# Fitting a nanobody to a bacterial M23 family metallopeptidase

How does a binder grip a surface made largely of loops, where nonpolar valines and prolines lie among exposed backbone groups and charged side chains? It has to cover the nonpolar patches while finding partners for the polar groups it shields from water. That is the problem posed by this site on a bacterial M23 family metallopeptidase.

Target sequence: MLALLLLGGCGGGTNSGSGEAKPGNQAAAGCPAQYPDPAHSLYVLPWAAGKTVRTGLANCSSSFHSAGRPDQFAFDFDFDEGSPFVAARGGRVKTVVNTEPSSGGGGSTGNYVVIEHGDGTSGLYLHSPRGGIVVQEGETVAQGQVLGVTGRSGYAGYPHLHFMVVQGEAIYPYVGVPVSFRNADPPDRVLRSYQSYRALAY

Starting nanobody (VHH): DVQLQESGGGLVQAGGSLRLSCAASGSFSSFDVVGWWRQAPGKEREFVARIKRLKIKTLADSVKGRFTISIDSAENTLALQMNRLKPEDTAVYYCFALNTDMYWGQGTQVTVSS

Predicted starting complex, target first:
């Protein structure tokens, strides 16, 4: 895998850095990929309607979010530690890891939950504190249902939610899916690094 | 908005028991999850026990078999019964209530002497 170029950038929750370096000033437009029309997206922002969260590193920016890397379509959302996050799309809980240390443990991912959507894609939600995921494997969850609280488990230099949609097995290296969000304000087709988004009611 | 208040902490000998209570200004039925976290000095806050939708109980592995979580709907109080306490259980214990918002109590100190 050869990721050789300077794109406006972001990082993911992995061991390459002490947390994510701030990407350059240019907002990432996303990878060369087909992004769904936000108005018809199957996904909502993974936080409660009415709240605003800043995107840290977005898709196709820098570090582990750079174009061509397995996390290229991931978003780092800069939640305050312990903040609730919700299912961006409903499905069945495939995997819960809830026993790793709340910081510095559990490899790159730490504690996490995987939601299977029934169409061969899954949502991946990383970095919860130990015991911070409140759903169980086999459970059916609705869009907007609370899945847990954010933390800094795994390789995370600050509290955030690392969210992505993957095709196939949710096992690294991921095959990421480009995602738009139905309820983002402003209604960017491709969410940008450092932009704050308010979650509209749906 | 929602106020949570813990009570029942204190000093206890190893092997002893304590019962913590949490009162809420609103009904516990309005939350997806209610329960307890704890924080020992110099450590991160850690999960202890929860009740999901007033029915499904989960306890951390470190307290299974020793702690019991319950809710009294009539009194609108959440309880943590802590038996066979160990020095490692020494911490500030926090009641929490969770829906799309996270609410914490002020905490109650539990000290287990050897």
């Amino acid at each position: 895998m050869l990721a050789l170029l300077l794109l406006g950038g972001c990082g993911g929750g992995t061991n390459s850095g002490s947390g994510e370096a701030k990407p350059g000033n240019q907002a990432a437009a996303g990878c060369p990929a087909q992004y769904p029309d936000p108005a018809h997206s199957l996904y909502v922002l993974p936080w409660a309607a009415g709240k605003t969260v800043r995107t840290g590193l977005a898709n196709c920016s820098s570090s582990f979010h750079s174009a061509g890397r397995p996390d290229q379509f991931a978003f780092d959302f800069d939640f305050d530690e312990g903040s609730p996050f919700v299912a961006a799309r409903g499905g069945r809980v495939k995997t819960v890891v809830n026993t790793e240390p709340s910081s510095g443990g559990g490899g790159s991912t730490g504690n996490y939950v995987v939601i299977e959507h029934g169409d061969g894609t899954s949502g991946l939600y990383l970095h919860s504190p130990r015991g911070g995921i409140v759903v169980q494997e086999g459970e059916t969850v609705a869009q907007g249902q609370v899945l847990g609280v954010t933390g800094r488990s795994g390789y995370a230099g600050y509290p955030h939610l690392h969210f992505m949609v993957v095709q196939g097995e949710a096992i690294y290296p991921y095959v990421g899916v480009p995602v738009s969000f139905r309820n983002a304000d402003p209604p960017d087709r491709v969410l940008r690094s450092y932009q704050s988004y308010r979650a509209l009611a749906y | 908005d929602v106020q949570l208040q813990e009570s029942g902490g204190g000093l206890v000998q190893a092997g002893g028991s304590l019962r913590l209570s949490c009162a809420a200004s609103g009904s516990f039925s309005s939350f997806d999850v209610v329960g307890w976290w704890r924080q020992a000095p110099g450590k991160e806050r850690e999960f202890v026990a929860r009740i999901k939708r007033l029915k499904i109980k989960t306890l951390a592995d470190s307290v299974k078999g020793r702690f019991t979580i319950s809710i009294d709907s009539a009194e609108n109080t959440l309880a943590l019964q802590m038996n066979r306490l160990k020095p490692e259980d020494t911490a500030v214990y926090y009641c929490f209530a969770l829906n799309t918002d996270m609410y914490w109590g002020q905490g109650t100190q539990v000290t287990v002497s050897s």

Every structure and binding effect here is computed rather than measured. Residues are numbered sequentially along each chain, not by an antibody scheme. Each mutant is compared with the baseline, the best design so far.

## D32Y

What happens when the binder's Asp32, in CDR1, becomes tyrosine?

Result: The mutant underperforms in silico, and the baseline stands. Asp32 only grazes the target's Val146. A tyrosine ring could reach farther, but the mutant has no reliably modelled pose, so contacts cannot explain the loss.

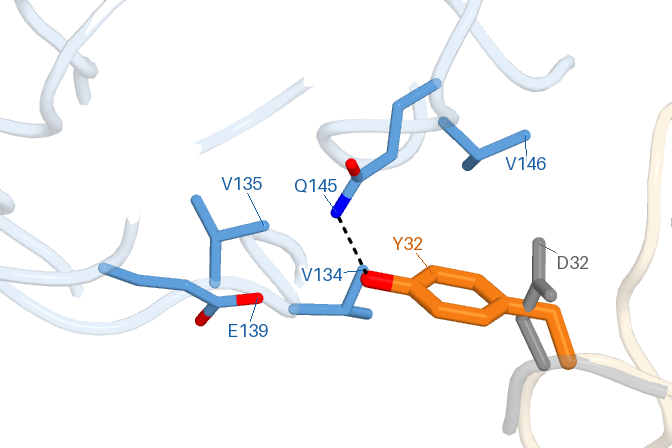
D32Y, with the old side chain in gray, the new one in orange, and target residues including Val134, Gln145 and Val146 in blue. Throughout, dashed lines are the polar contacts of just the one model drawn; some don't hold up in repeat predictions, and the text doesn't count them.

## N99F

How does phenylalanine fare in place of Asn99 in CDR3?

Result: Predicted affinity falls sharply, so Asn99 stays. It makes only slight contact with the target's Pro84 and Val146, and the mutant cannot be placed with confidence. The ring may not fit, or asparagine may help shape the loop.

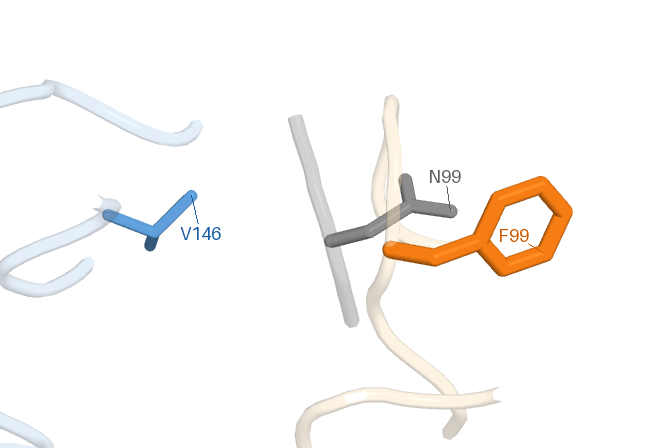
N99F, laid onto the baseline's pose, with the target's Val146.

## M102T

What follows from exchanging Met102 in CDR3 for threonine?

Result: The mutant outperforms the baseline in silico, and M102T is carried forward. Methionine rests against the target's Pro84. Threonine keeps that contact and adds a hydrogen bond to the backbone of the target's Gly82. A short side chain bearing both a methyl and a hydroxyl plausibly suits this mixed patch.

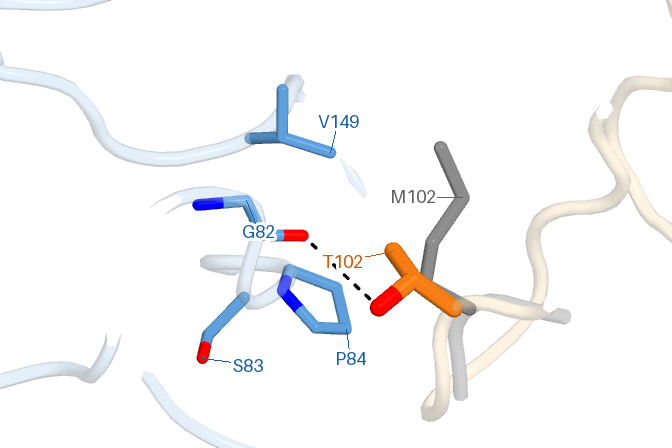
M102T with the target's Gly82, Ser83, Pro84 and Val149.

## L98Y

How does tyrosine compare with leucine at position 98 in CDR3?

Result: The edit is strongly disfavored by the calculation and is dropped. Leu98 nestles among the target's Pro84, Val134, Val146 and Val149, whereas the mutant has no dependable pose. This nonpolar cluster probably cannot accommodate a longer, rigid side chain with a polar tip.

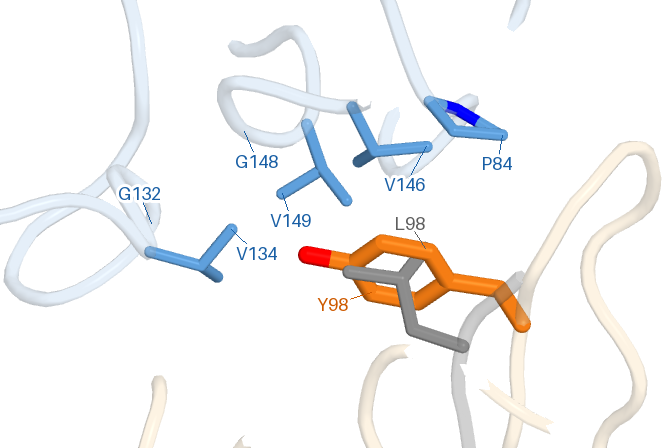
L98Y with target residues including Pro84, Val134, Val146 and Val149.

## V33I

What does lengthening Val33 in CDR1 to isoleucine do?

Result: Predicted affinity falls steeply, and Val33 remains. Both side chains lie against the target's Val134. In the mutant, the binder's Glu44 also comes near the target's Glu81. These negative charges may repel, though that need not be the cause.

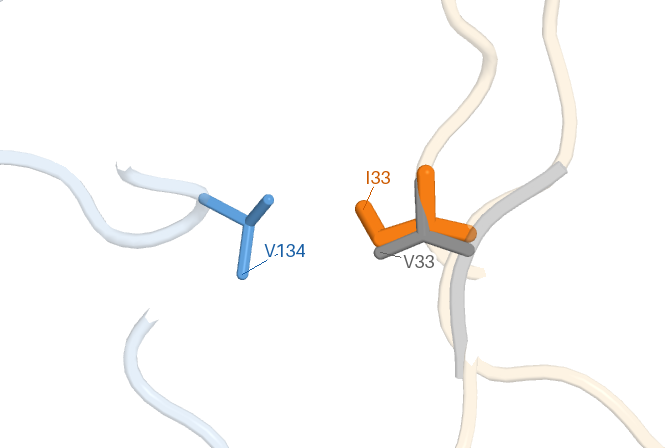
V33I with the target's Val134.

## F96P

What if Phe96, at the base of CDR3, becomes proline?

Result: The mutant underperforms by a wide margin in silico, so Phe96 is kept. Phenylalanine only brushes the target's Val149, and proline makes no lasting contact. The binder's Glu44 also leaves the target's Ser102 and approaches its like-charged Glu81. Since proline restricts the backbone and lacks an amide hydrogen, the damage may lie in how CDR3 is supported.

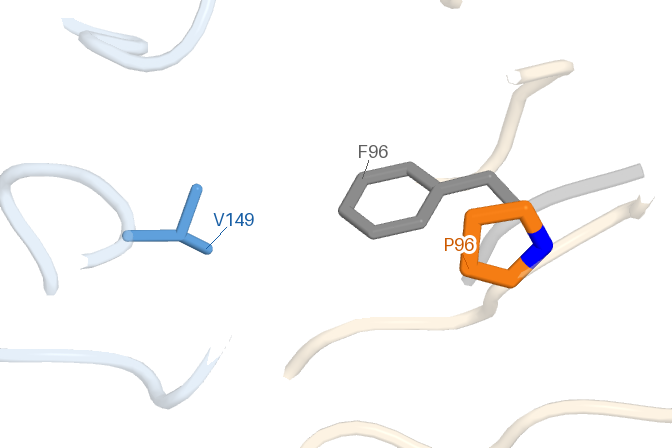
F96P with the target's Val149.

## D32Y on the Thr102 baseline

How does tyrosine at CDR1 position 32 fare on the current baseline?

Result: Predicted affinity rises, and D32Y joins M102T. Where aspartate hardly reaches the target's Val146, tyrosine lies against Val134 and Val146 and hydrogen-bonds to Gln145. Its ring can cover nonpolar surface while its hydroxyl serves a polar neighbor. The same edit is disfavored alongside Met102, so its value may depend on the rest of the binder, or the earlier uncertain pose may obscure it.

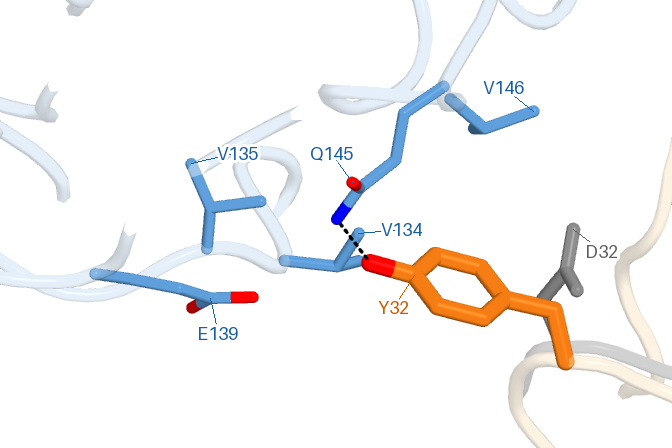
D32Y with target residues including Val134, Gln145 and Val146.

## R50K

What is the effect of swapping Arg50 in CDR2 for lysine?

Result: The calculation heavily disfavors the swap, and Arg50 stays. Arginine hydrogen-bonds to the target backbone at Gly131 and Ile133 and leans on Val134, while the mutant's placement is uncertain. Lysine keeps the charge, so what matters is probably arginine's reach and its flat array of hydrogen-bond donors.

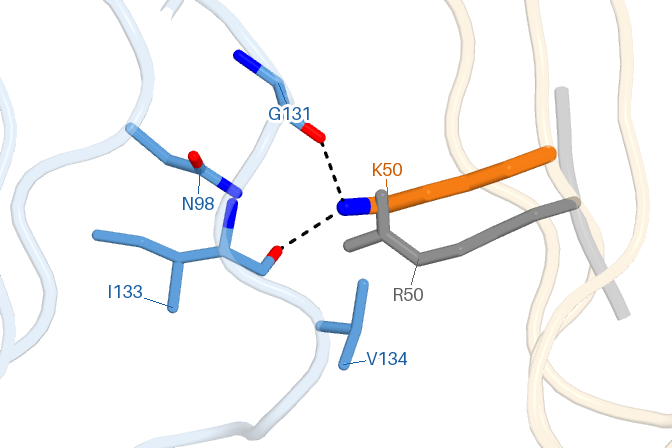
R50K with the target's Asn98, Gly131, Ile133 and Val134.

## T102R

How does arginine perform in place of Thr102 in CDR3?

Result: It underperforms in silico, leaving the baseline unchanged. Arginine retains the hydrogen bond to the target's Gly82 backbone, presses against that residue and also bonds to the backbone of Glu81. However, the binder's Leu98 loses contact with the target's Val146. The added polar contact may not repay the disturbed packing.

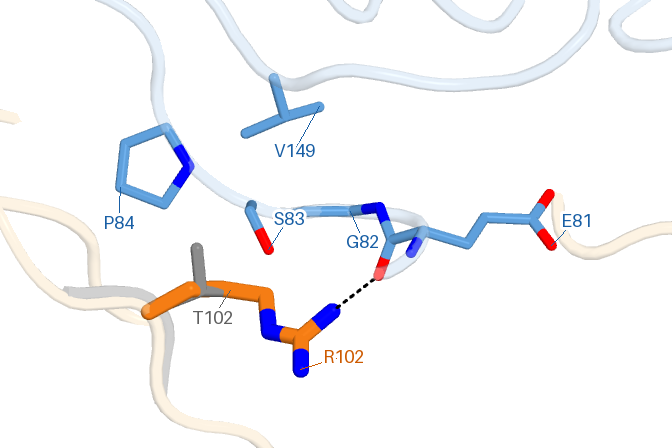
T102R with target residues including Glu81, Gly82 and Pro84.

## Y32W

What happens when Tyr32 in CDR1 becomes tryptophan?

Result: There is a large fall in predicted affinity, so Tyr32 is retained. Tryptophan rests on the target's Gln145, giving up tyrosine's hydrogen bond to it and the packing against Val134 and Val146. The broader ring system apparently cannot take the same seat.

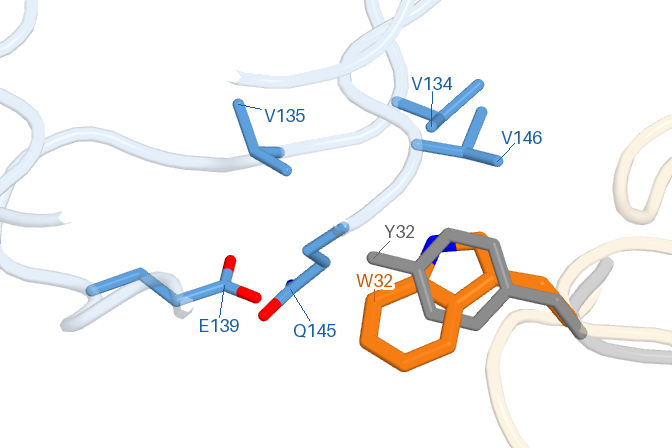
Y32W with target residues including Val134, Gln145 and Val146.

## F31I

What comes of replacing Phe31 in CDR1 with isoleucine?

Result: The edit is favored by the calculation and enters the baseline. Neither residue touches the target consistently, and the binder's Glu44 loses its packing against the target's Ser102, so these contacts do not explain the gain. An indirect effect on the shape of CDR1 is possible.

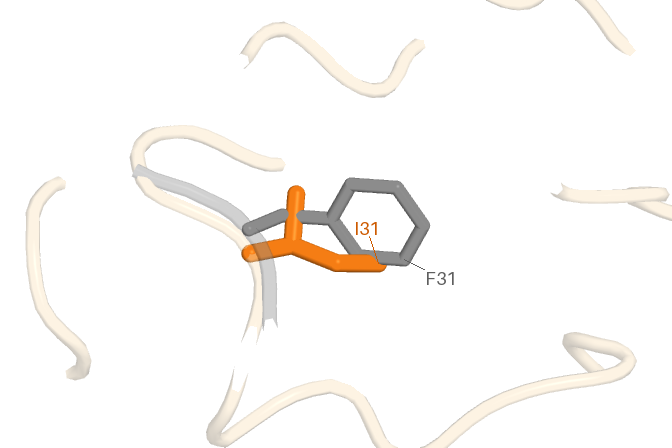
F31I, with no target residue close enough to be drawn.

## D101A

What does trimming Asp101 in CDR3 to alanine do?

Result: Predicted affinity falls, and Asp101 stays. Its salt bridge with the target's Lys51 gives way to glancing contact with Lys51 and Pro84. The binder's Thr100 also loses its backbone hydrogen bond to Lys51, suggesting that the charge pair steadies this stretch of loop.

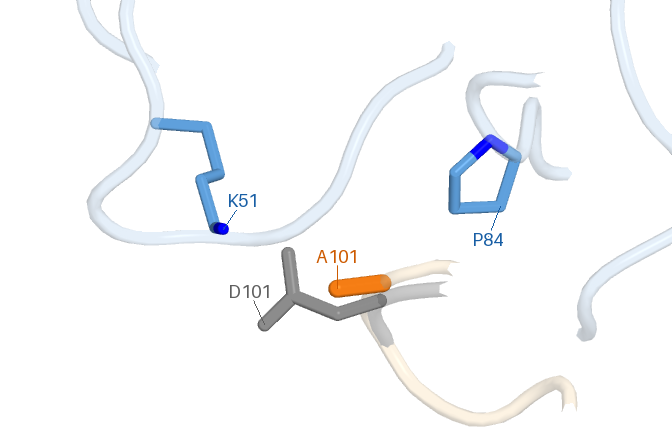
D101A with the target's Lys51 and Pro84.

## Y32R

How does arginine compare with Tyr32 in CDR1?

Result: The mutant greatly underperforms in silico and is set aside. In this baseline, tyrosine covers the target's Val134 and Val146 and hydrogen-bonds to Gln145 and the Val146 backbone. Arginine yields no trustworthy pose, perhaps because a flexible, charged chain is a poor cover for valines.

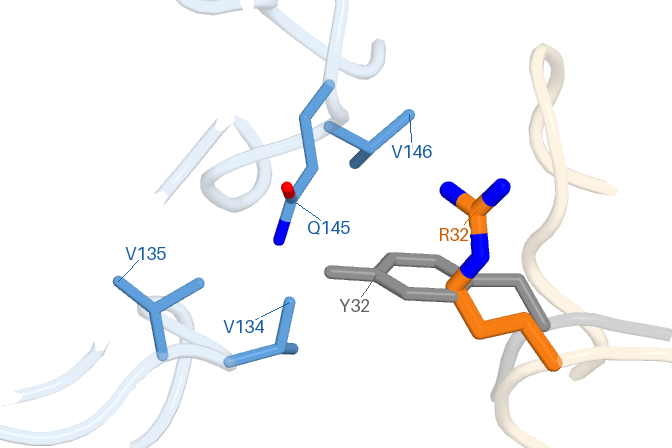
Y32R with the target's Val134, Val135, Gln145 and Val146.

## D101V

What if Asp101 in CDR3 becomes valine?

Result: Valine is disfavored by the calculation, and the baseline holds. Like alanine, it merely skims the target's Lys51 and Pro84, forfeiting both the salt bridge and the backbone hydrogen bond between the binder's Thr100 and that lysine. Nonpolar bulk seems no substitute for the charge.

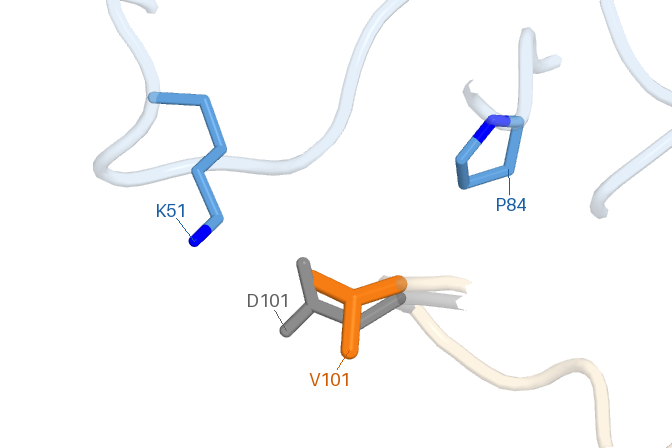
D101V with the target's Lys51 and Pro84.

## T102D

How does aspartate fare in place of Thr102 in CDR3?

Result: Predicted affinity falls a long way, so Thr102 remains. Threonine bonds to the target's Gly82 backbone and sits against Pro84, while the mutant has no reliable pose. Aspartate lacks the methyl and the hydroxyl donor, and the target's nearby Glu81 may repel it.

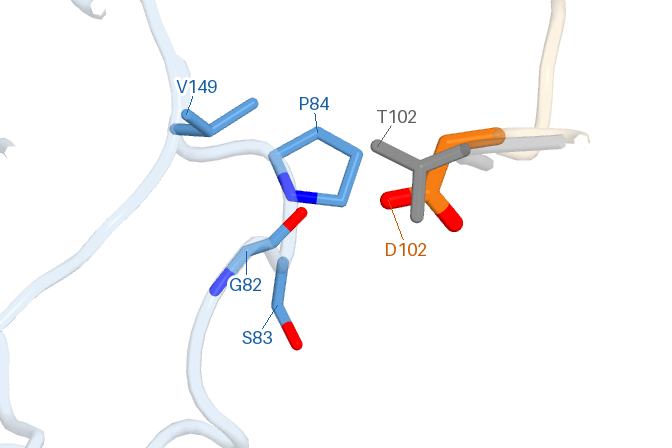
T102D, laid onto the baseline's pose, with the target's Gly82, Ser83, Pro84 and Val149.

## V33I beside Ile31 and Tyr32

What does isoleucine at position 33 do now that its CDR1 neighbors have changed?

Result: It is again strongly disfavored by the calculation, and Val33 is kept. Contact with the target's Val134 persists, and the binder's Glu44 regains its packing against the target's Ser102, so the contacts leave the loss unexplained. A large penalty on both baselines suggests little room for an extra carbon.

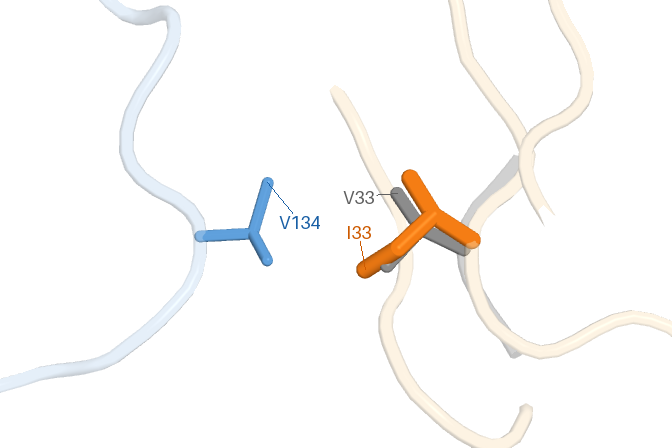
V33I with the target's Val134.

## The design with F31I, D32Y and M102T

The best design overall carries these three edits. It far outperforms the starting nanobody in silico, and its interface is modelled with confidence.

Final sequence: DVQLQESGGGLVQAGGSLRLSCAASGSFSSIYVVGWWRQAPGKEREFVARIKRLKIKTLADSVKGRFTISIDSAENTLALQMNRLKPEDTAVYYCFALNTDTYWGQGTQVTVSS

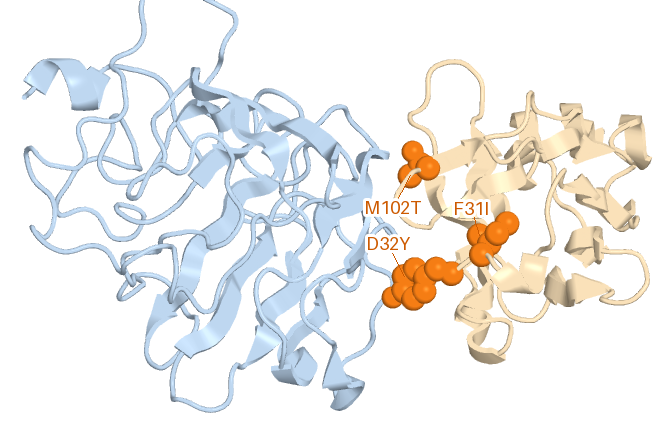
The whole final complex, with the target in pale blue, the binder in pale orange and the side chains that differ from the start as orange spheres.

## What this target wants from a binder

The predictions favor a closely fitted nonpolar center. The binder's Leu98 sits among the target's Pro84, Val134, Val146 and Val149, and its Val33 meets Val134. With Thr102 present, Tyr32 extends this cover and hydrogen-bonds to the target's Gln145.

Around that center, they favor specific polar partners: arginine at binder position 50 for the target's Gly131 and Ile133 backbone, aspartate at 101 for its Lys51, and threonine at 102 for its Gly82 and Pro84. Isoleucine is preferred to phenylalanine at 31 without steady contact. The binder's Trp37, Glu44, Phe47, Lys52 and Thr100 also line the modelled interface, but no mutant tests them.

The predictions argue against extra bulk at binder positions 33, 98 and 99, tryptophan or arginine at 32, lysine at 50, proline at 96, losing the charge at 101 and adding either charge at 102.